Client: The target is a resolvase/invertase-type recombinase catalytic domain-containing protein from Caulobacterales.

Target sequence: MRMIGYFRVPPVRGATFDGPLADKLTAAGCQALHHDACYALAVHKPGLEAAIASAKPGDLLVVPSLHAFAAHLVDLLQILGKIQSAGLYLMTLSEGIDTRMPGAFFTVCAQLAQFNDQTRMVRTAEEKIVRLGRPRPAPTDAGTDEPASETDAEPPPEA

Starting minibinder: QSATEIFNDTLVKMEKRIASLTLKDLVNFWQEFVEEEGEDVEDIDDDDELLKAFAEFMLEKDEEQQ

Predicted complex (target, then binder):
């Protein structure tokens, strides 16, 4: 059984990979690491494809979280299908999934519900960013229609 | 009722069978769901609606086996 690691980072120009994801996967025992520098919504994840293609039935695919795979539930479920069709087991470090263990059906299903809630919350936060120009904790309806966010913001001192 | 609450309620209703089910069973449920819904799965852009529809499908399949 080989342990094959996969992680995804946002595509960031000039960013140095601070390898905590790679370190976590290596510490978990991964013998090979694959990665993508892309958004979760990216249609093509060649690093993920390579990770699955490099594996043999009975190998363990290890990821930091389900969010490495996708940002939408249908895409996540399709990727889980590819992992199963390749005969691979899956371990996720943050969710504690390990499909080698009894009860994996329930564990994965519980995490699908959490994943769906997190995706919904991300979309809600993005709508607030577009509307206000930056995130704010718990804004009220009474203050949302005007540039009050700039006056509430910590603008640099002008003098 | 949120989609997450409906999904978790479905798991509770399947409780007698959940302990014996595996990732393979989840993937089989999903593949059967996609085959029966066909193009309708691609039309579901809302993850909440998708989760609800999948939960209802799994419960229906579980009830057929009782």
């Amino acid at each position: 059984m080989r342990m094959i690691g996969y992680f995804r980072v946002p595509p960031v120009r000039g960013a140095t990979f601070d390898g905590p994801l790679a370190d976590k996967l290596t510490a978990a025992g991964c013998q090979a690491l694959h990665h993508d520098a892309c958004y979760a919504l990216a249609v093509h994840k060649p690093g993920l494809e390579a990770a699955i293609a490099s594996a043999k039935p009975g190998d363990l695919l290890v990821v930091p979280s389900l969010h490495a795979f996708a940002a939408h539930l249908v895409d996540l479920l399709q990727i889980l299908g590819k992992i199963q069709s390749a005969g691979l087991y899956l371990m996720t470090l943050s969710e504690g999934i390990d499909t080698r263990m009894p009860g994996a059906f329930f564990t994965v299903c519980a995490q699908l519900a959490q994943f769906n809630d997190q995706t919904r919350m991300v979309r809600t936060a993005e709508e607030k960013i577009v509307r206000l120009g930056r995130p704010r904790p718990a804004p009220t309806d009474a203050g949302t229609d005007e540039p009050a966010s700039e006056t509430d913001a910590e603008p640099p001192p002008e003098a | 009722q949120s989609a997450t609450e409906i999904f978790n309620d479905t798991l509770v209703k399947m409780e007698k069978r959940i302990a014996s089910l595996t990732l393979k069973d989840l993937v089989n449920f999903w593949q059967e769901f996609v085959e029966e819904e066909g193009e309708d799965v691609e039309d579901i852009d809302d993850d909440d609606e998708l989760l609800k529809a999948f939960a209802e499908f799994m419960l229906e399949k579980d009830e057929e086996q009782q």

Consultant: Every structure and binding effect discussed here is predicted by computation, not measured.

Client: The first design carries L26→F and D47→L. Binder L26 rests against target F105, V108 and C109, while D47 hydrogen-bonds to target H72 and the L73 backbone. What happens?

Consultant: It is predicted to bind far worse than the start, our reference, and has no reliable placement on the target. Crowding at 26 or lost hydrogen bonds at 47 could be responsible.

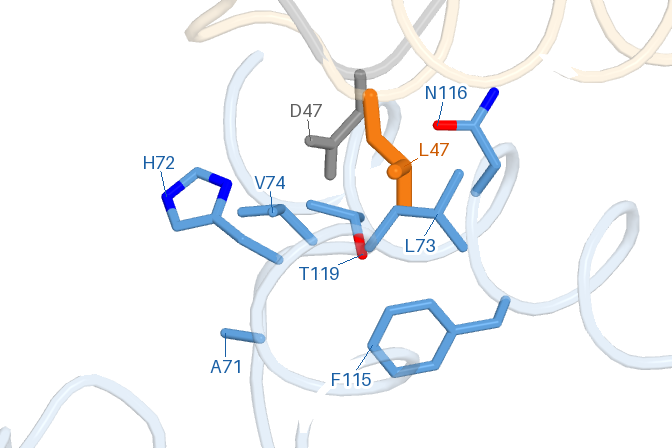
D47→L is overlaid on the earlier pose near target H72 and L73, with the old side chain gray, the new orange and target residues blue. Dashes in these pictures mark polar contacts in a single prediction; the discussion ignores those that don't recur across predictions.

Client: Next come T4→I, T22→K, F29→N and D47→Q. T4 touches target A113 and hydrogen-bonds to D117; F29 lies against target F105, which T22 grazes.

Consultant: Predicted binding is far worse, again without a dependable pose. Losing a hydrogen bond at 4 or an aromatic contact at 29 may hurt, but the four effects cannot be separated.

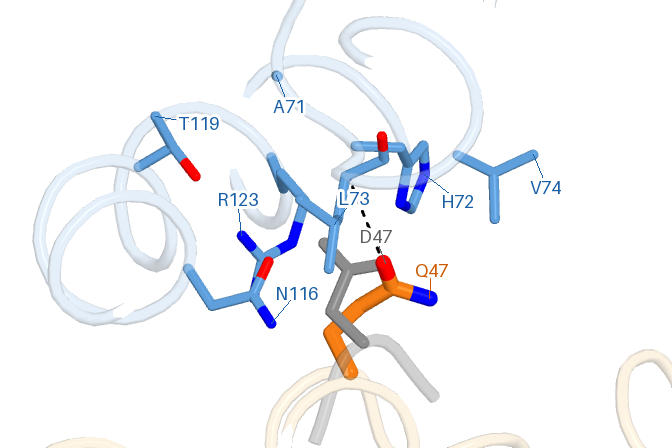
D47→Q is shown beside target H72, L73 and R123.

Client: What about D47→Q with L11→V? L11, in the first helix, contacts target F106 and C109.

Consultant: This pair is predicted to bind better and becomes the reference. V11 keeps both partners. Q47 retains the backbone hydrogen bond to target L73 and lies against H72, L73 and R123, while binder L21 gains a backbone-to-backbone bond with target F105. Either mutation could explain the gain.

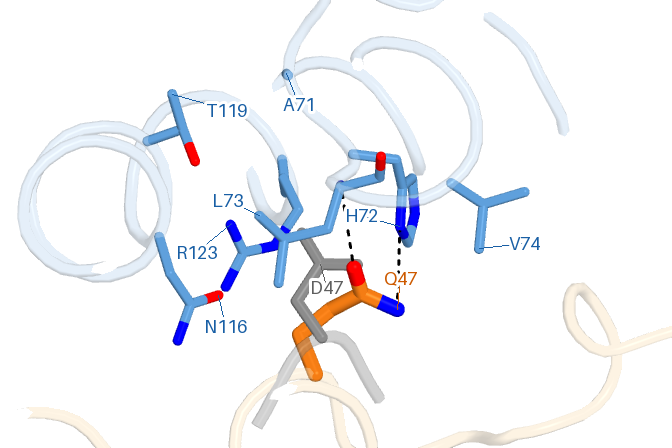
D47→Q appears with target H72, L73, V74 and R123.

Client: Suppose Q47→V replaces that glutamine in the fourth helix.

Consultant: The design is predicted to bind far worse. V47 meets only target N116, and binder L21 loses its backbone bond. Valine probably lacks the reach, and its side chain cannot hydrogen-bond to target L73.

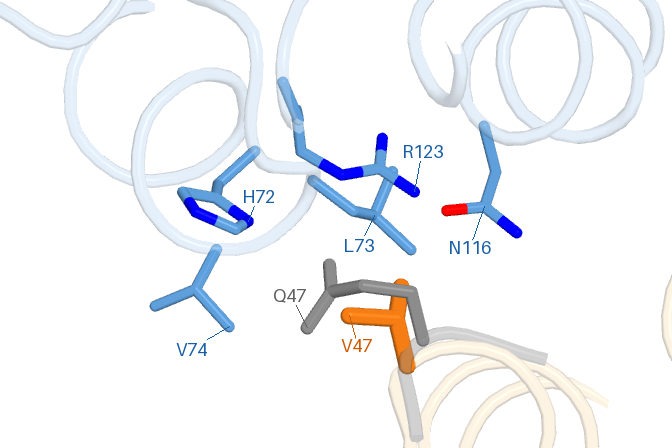
Q47→V is shown among target H72, L73, N116 and R123.

Client: I18→N changes a loop residue that just brushes target F106.

Consultant: Better binding is predicted, so N18 joins V11 and Q47 in the reference. Its contact stays marginal and does not explain the gain. A polar side chain may simply suit this loop.

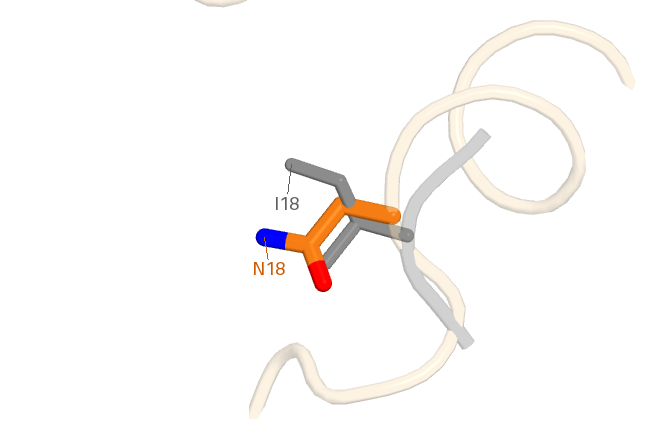
I18→N is shown with no target residue close enough to draw.

Client: And N8→W? N8, in the first helix, hardly reaches target C109 and A113.

Consultant: That design is predicted to bind worse. W8 settles against target F106 and A110, but binder L51 and M58 lose contact with target A113 and F105, respectively. The large ring may disturb the fit elsewhere.

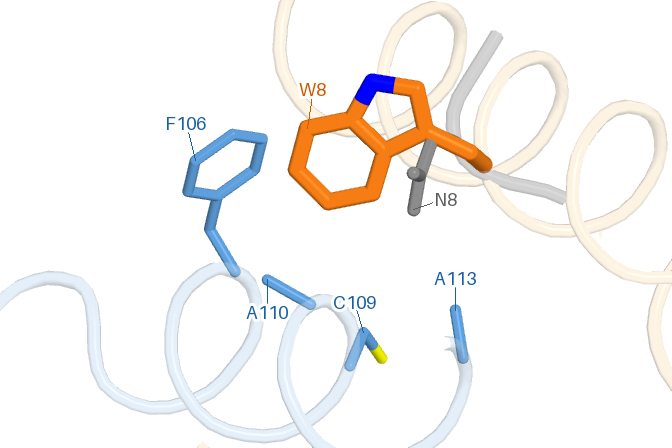
N8→W appears beside target F106, C109, A110 and A113.

Client: Consider F7→V, A19→Y, T22→K and L50→M. F7 presses against target C109 and L112. The others make faint contacts: A19 with target G103 and F106, T22 with F105, and L50 with L73 and V74.

Consultant: Together they are predicted to bind worse. M50 engages target L73 and the mutations at 19 and 22 stay peripheral, but V7 only skims target C109 and A110. Losing the ring at 7 is a plausible cause, though it is not isolated.

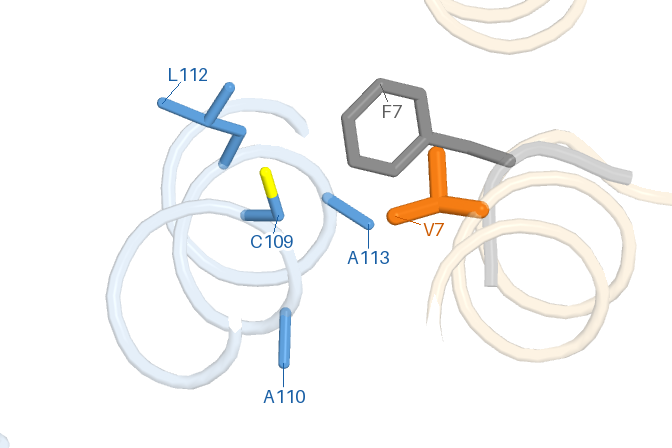
F7→V is shown facing target C109, A110 and L112.

Client: F29→Y adds a hydroxyl to a ring resting on target F105. Does it matter?

Consultant: Predicted binding is about the same, and the reference keeps F29. Tyrosine makes the same contact, suggesting either ring serves.

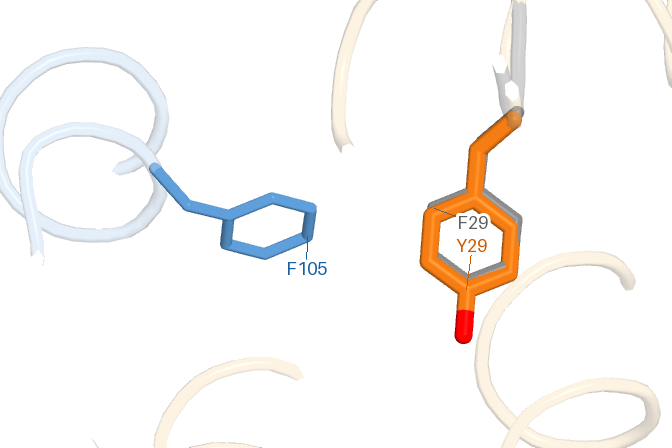
F29→Y appears next to target F105.

Client: How does N18→M fare, back in the loop bordering target F106?

Consultant: It is predicted to bind far worse. M18 still scarcely meets F106, and binder L23 gains contact with target V108, so the contacts do not explain the drop. With isoleucine and methionine both behind asparagine, this position may prefer polarity.

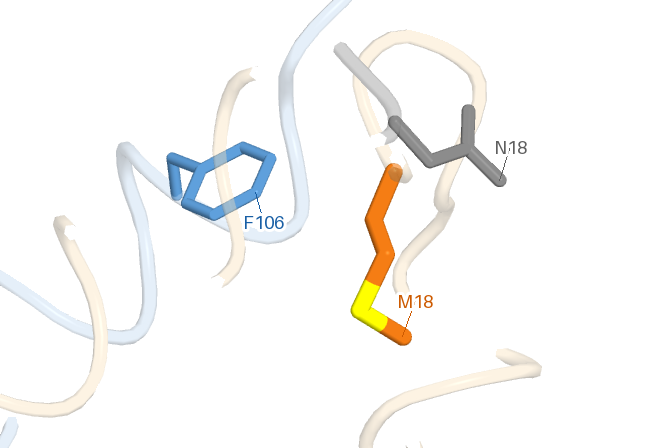
N18→M is shown near target F106.

Client: Next door, A19→E puts a charge where alanine grazes target G103 and F106.

Consultant: Expected binding is essentially unchanged, and A19 stays. Glutamate remains just as peripheral, probably leaving its charge in solvent.

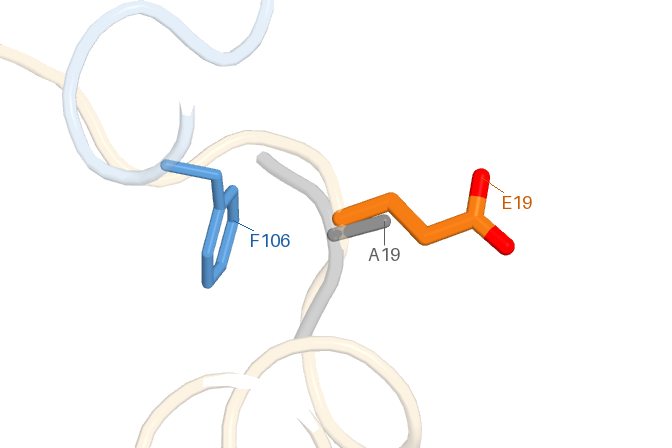
A19→E appears near target F106.

Client: What of N8→M, replacing the asparagine that skims target C109 and A113?

Consultant: It is predicted to bind about as well as the reference, which keeps N8. M8 reaches target F106, A110 and A113, and binder V11 and L23 gain contacts, but binder F7, L21 and V27 lose some. The changes may cancel; as with tryptophan, extra contact here brings no predicted benefit.

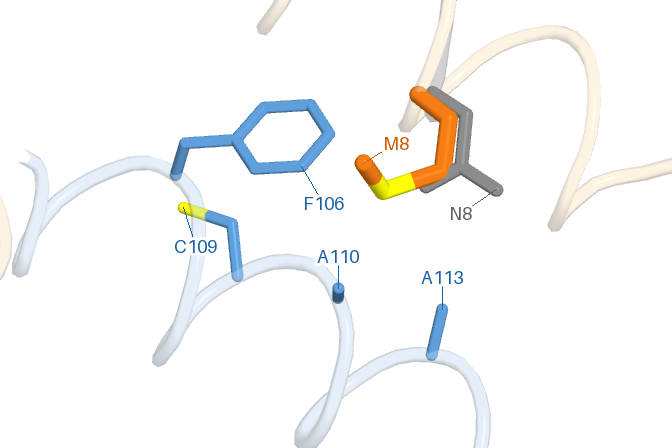
N8→M is shown by target F106, A110 and A113, with the old binder overlaid on the new pose.

Client: Now take T4→R, L21→V, D48→P and L50→I. T4 hydrogen-bonds to target D117, L21 covers target F105 and F106, and L50 brushes target L73 and V74. D48 hydrogen-bonds to target N116 and forms a salt bridge with R120, though it sits near the like-charged D117.

Consultant: Far worse binding is predicted, and the binder shifts. R4 forms a salt bridge with target D117, but V21 loses F106, neither P48 nor I50 holds a steady contact, and Q47 loses its hydrogen bond. Proline removes the polar links at 48 and might distort the helix, although any of the four could contribute.

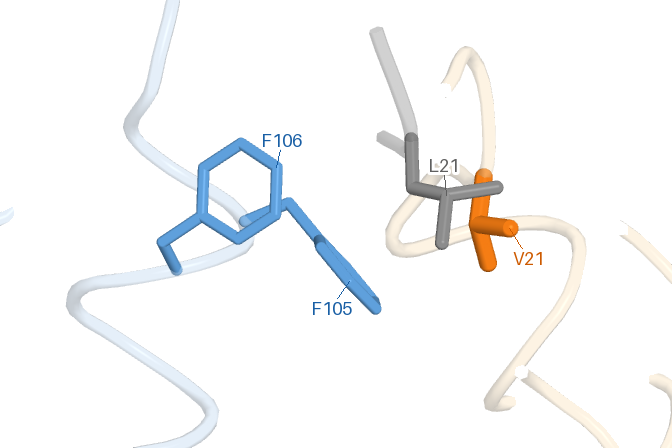
L21→V appears beside target F105 and F106.

Client: Another design combines T4→S, M14→I, E15→K and L23→F. On the target, T4 contacts A113 and D117, M14 touches F105, E15 touches F106, and L23 touches T99.

Consultant: This one is predicted to bind better, and all four mutations enter the reference. F23 spans target L80, Q84, T99 and V108. S4 hydrogen-bonds to target D117 and the A113 backbone, K15 keeps the F106 contact, and I14 makes only light contact. Fuller packing at 23 and the added hydrogen bond are plausible reasons, but neither is tested alone.

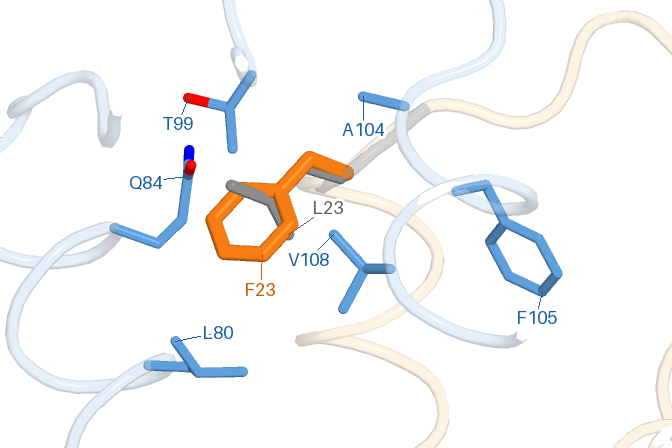
L23→F is shown among target L80, Q84, T99 and V108, with the old binder overlaid on the new pose.

Client: What does W30→Y do? W30, in the second helix, leans on target V74 and L77.

Consultant: Predicted binding hardly moves, so W30 stays. Y30 keeps L77, but both it and binder V41 lose V74. In possible compensation, binder Q47 hydrogen-bonds to the V74 backbone and binder L50 meets target L73.

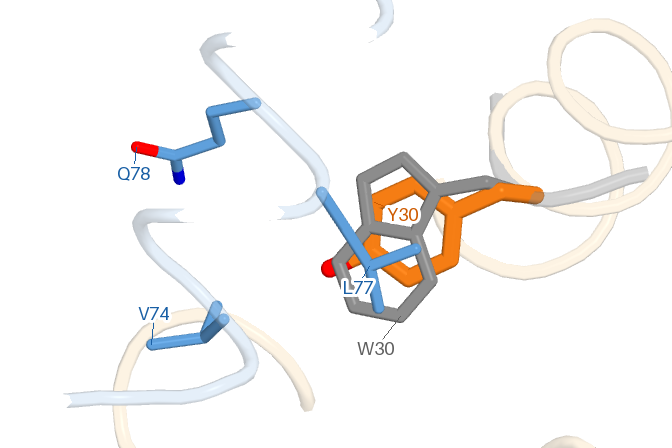
W30→Y appears with target V74, L77 and Q78.

Client: And W30→Y together with A19→T, where alanine lightly touches target F106?

Consultant: The pair is predicted to bind much like the reference and is not kept. Y30 behaves as before, and T19 stays marginal, again suggesting that position 19 is tolerant.

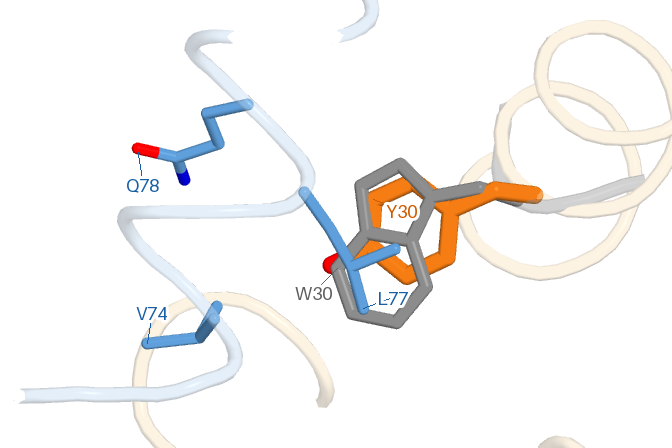
W30→Y is shown in this design beside target V74, L77 and Q78.

Client: How about W30→F with Q47→N? W30 contacts target V74 and L77, while Q47 contacts target H72, L73 and R123 and bonds to the L73 backbone.

Consultant: That combination is predicted to bind worse. F30 touches target L77 and Q78. N47 still touches target L73, but loses H72 and R123 and hydrogen-bonds to N116 instead. The shorter amide may lack glutamine's reach, though F30 could share the blame.

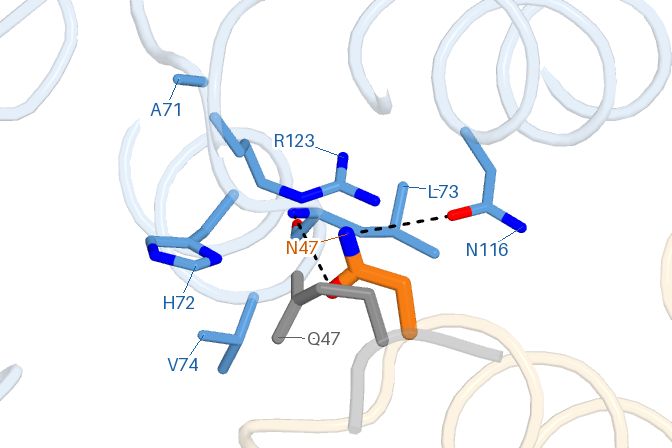
Q47→N appears among target H72, L73, N116 and R123.

Client: Take V11→L, K15→L, F23→Y and D25→P. On the target, V11 meets F106 and C109, K15 meets F106, D25 meets F105, and F23 sits among L80, Q84, T99 and V108.

Consultant: The design is predicted to bind far worse, with no trustworthy pose from which to read contacts. Proline may disrupt the second helix, or the tyrosine hydroxyl may fit poorly, but both are guesses.

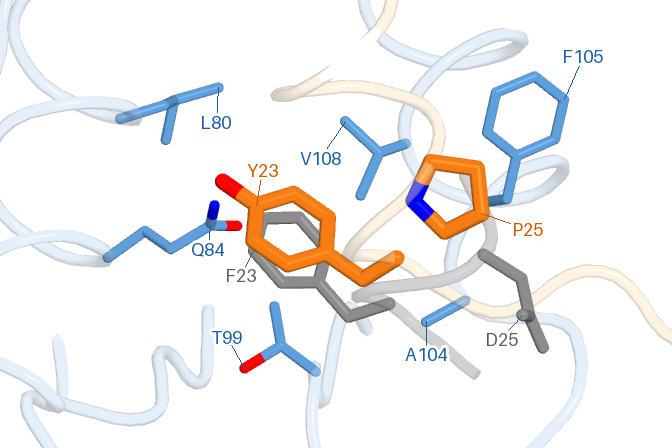
F23→Y and D25→P are shown near target L80, Q84, T99, F105 and V108.

Client: Which design comes out best overall?

Consultant: The one carrying T4→S, L11→V, M14→I, E15→K, I18→N, L23→F and D47→Q. It is predicted to bind far better than the start, with a confidently modelled interface.

Its sequence: QSASEIFNDTVVKIKKRNASLTFKDLVNFWQEFVEEEGEDVEDIDDQDELLKAFAEFMLEKDEEQQ

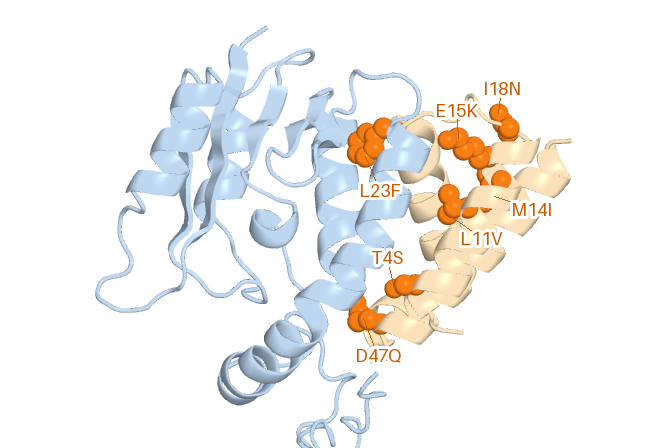
The whole final complex shows the target in pale blue and the binder in pale orange, with side chains that differ from the start as orange spheres.

Client: So what does this target want from a binder?

Consultant: The predictions favor hydrophobic cover over target F105, F106, V108, C109 and L112, supplied by binder F7, V11, L21, L26 and F29. Binder F23 extends that cover toward target L80 and T99, and W30 toward target V74 and L77. Tyrosine serves about equally at 29 or 30.

Around that core, they favor polar anchors: a small hydroxyl at 4 for target D117, glutamine at 47 for the target L73 backbone, and aspartate at 48 for target N116 and R120. In the binder's loop, asparagine is favored at 18, while 19 accepts alanine, glutamate or threonine.

The clearest things to avoid are valine at 47, methionine at 18 and, less severely, tryptophan at 8. Smaller side chains at 7 or 21, phenylalanine at 26, leucine or asparagine at 47, and proline at 25 or 48 also accompany worse predicted binding, but appear only alongside other mutations, so those warnings are less certain.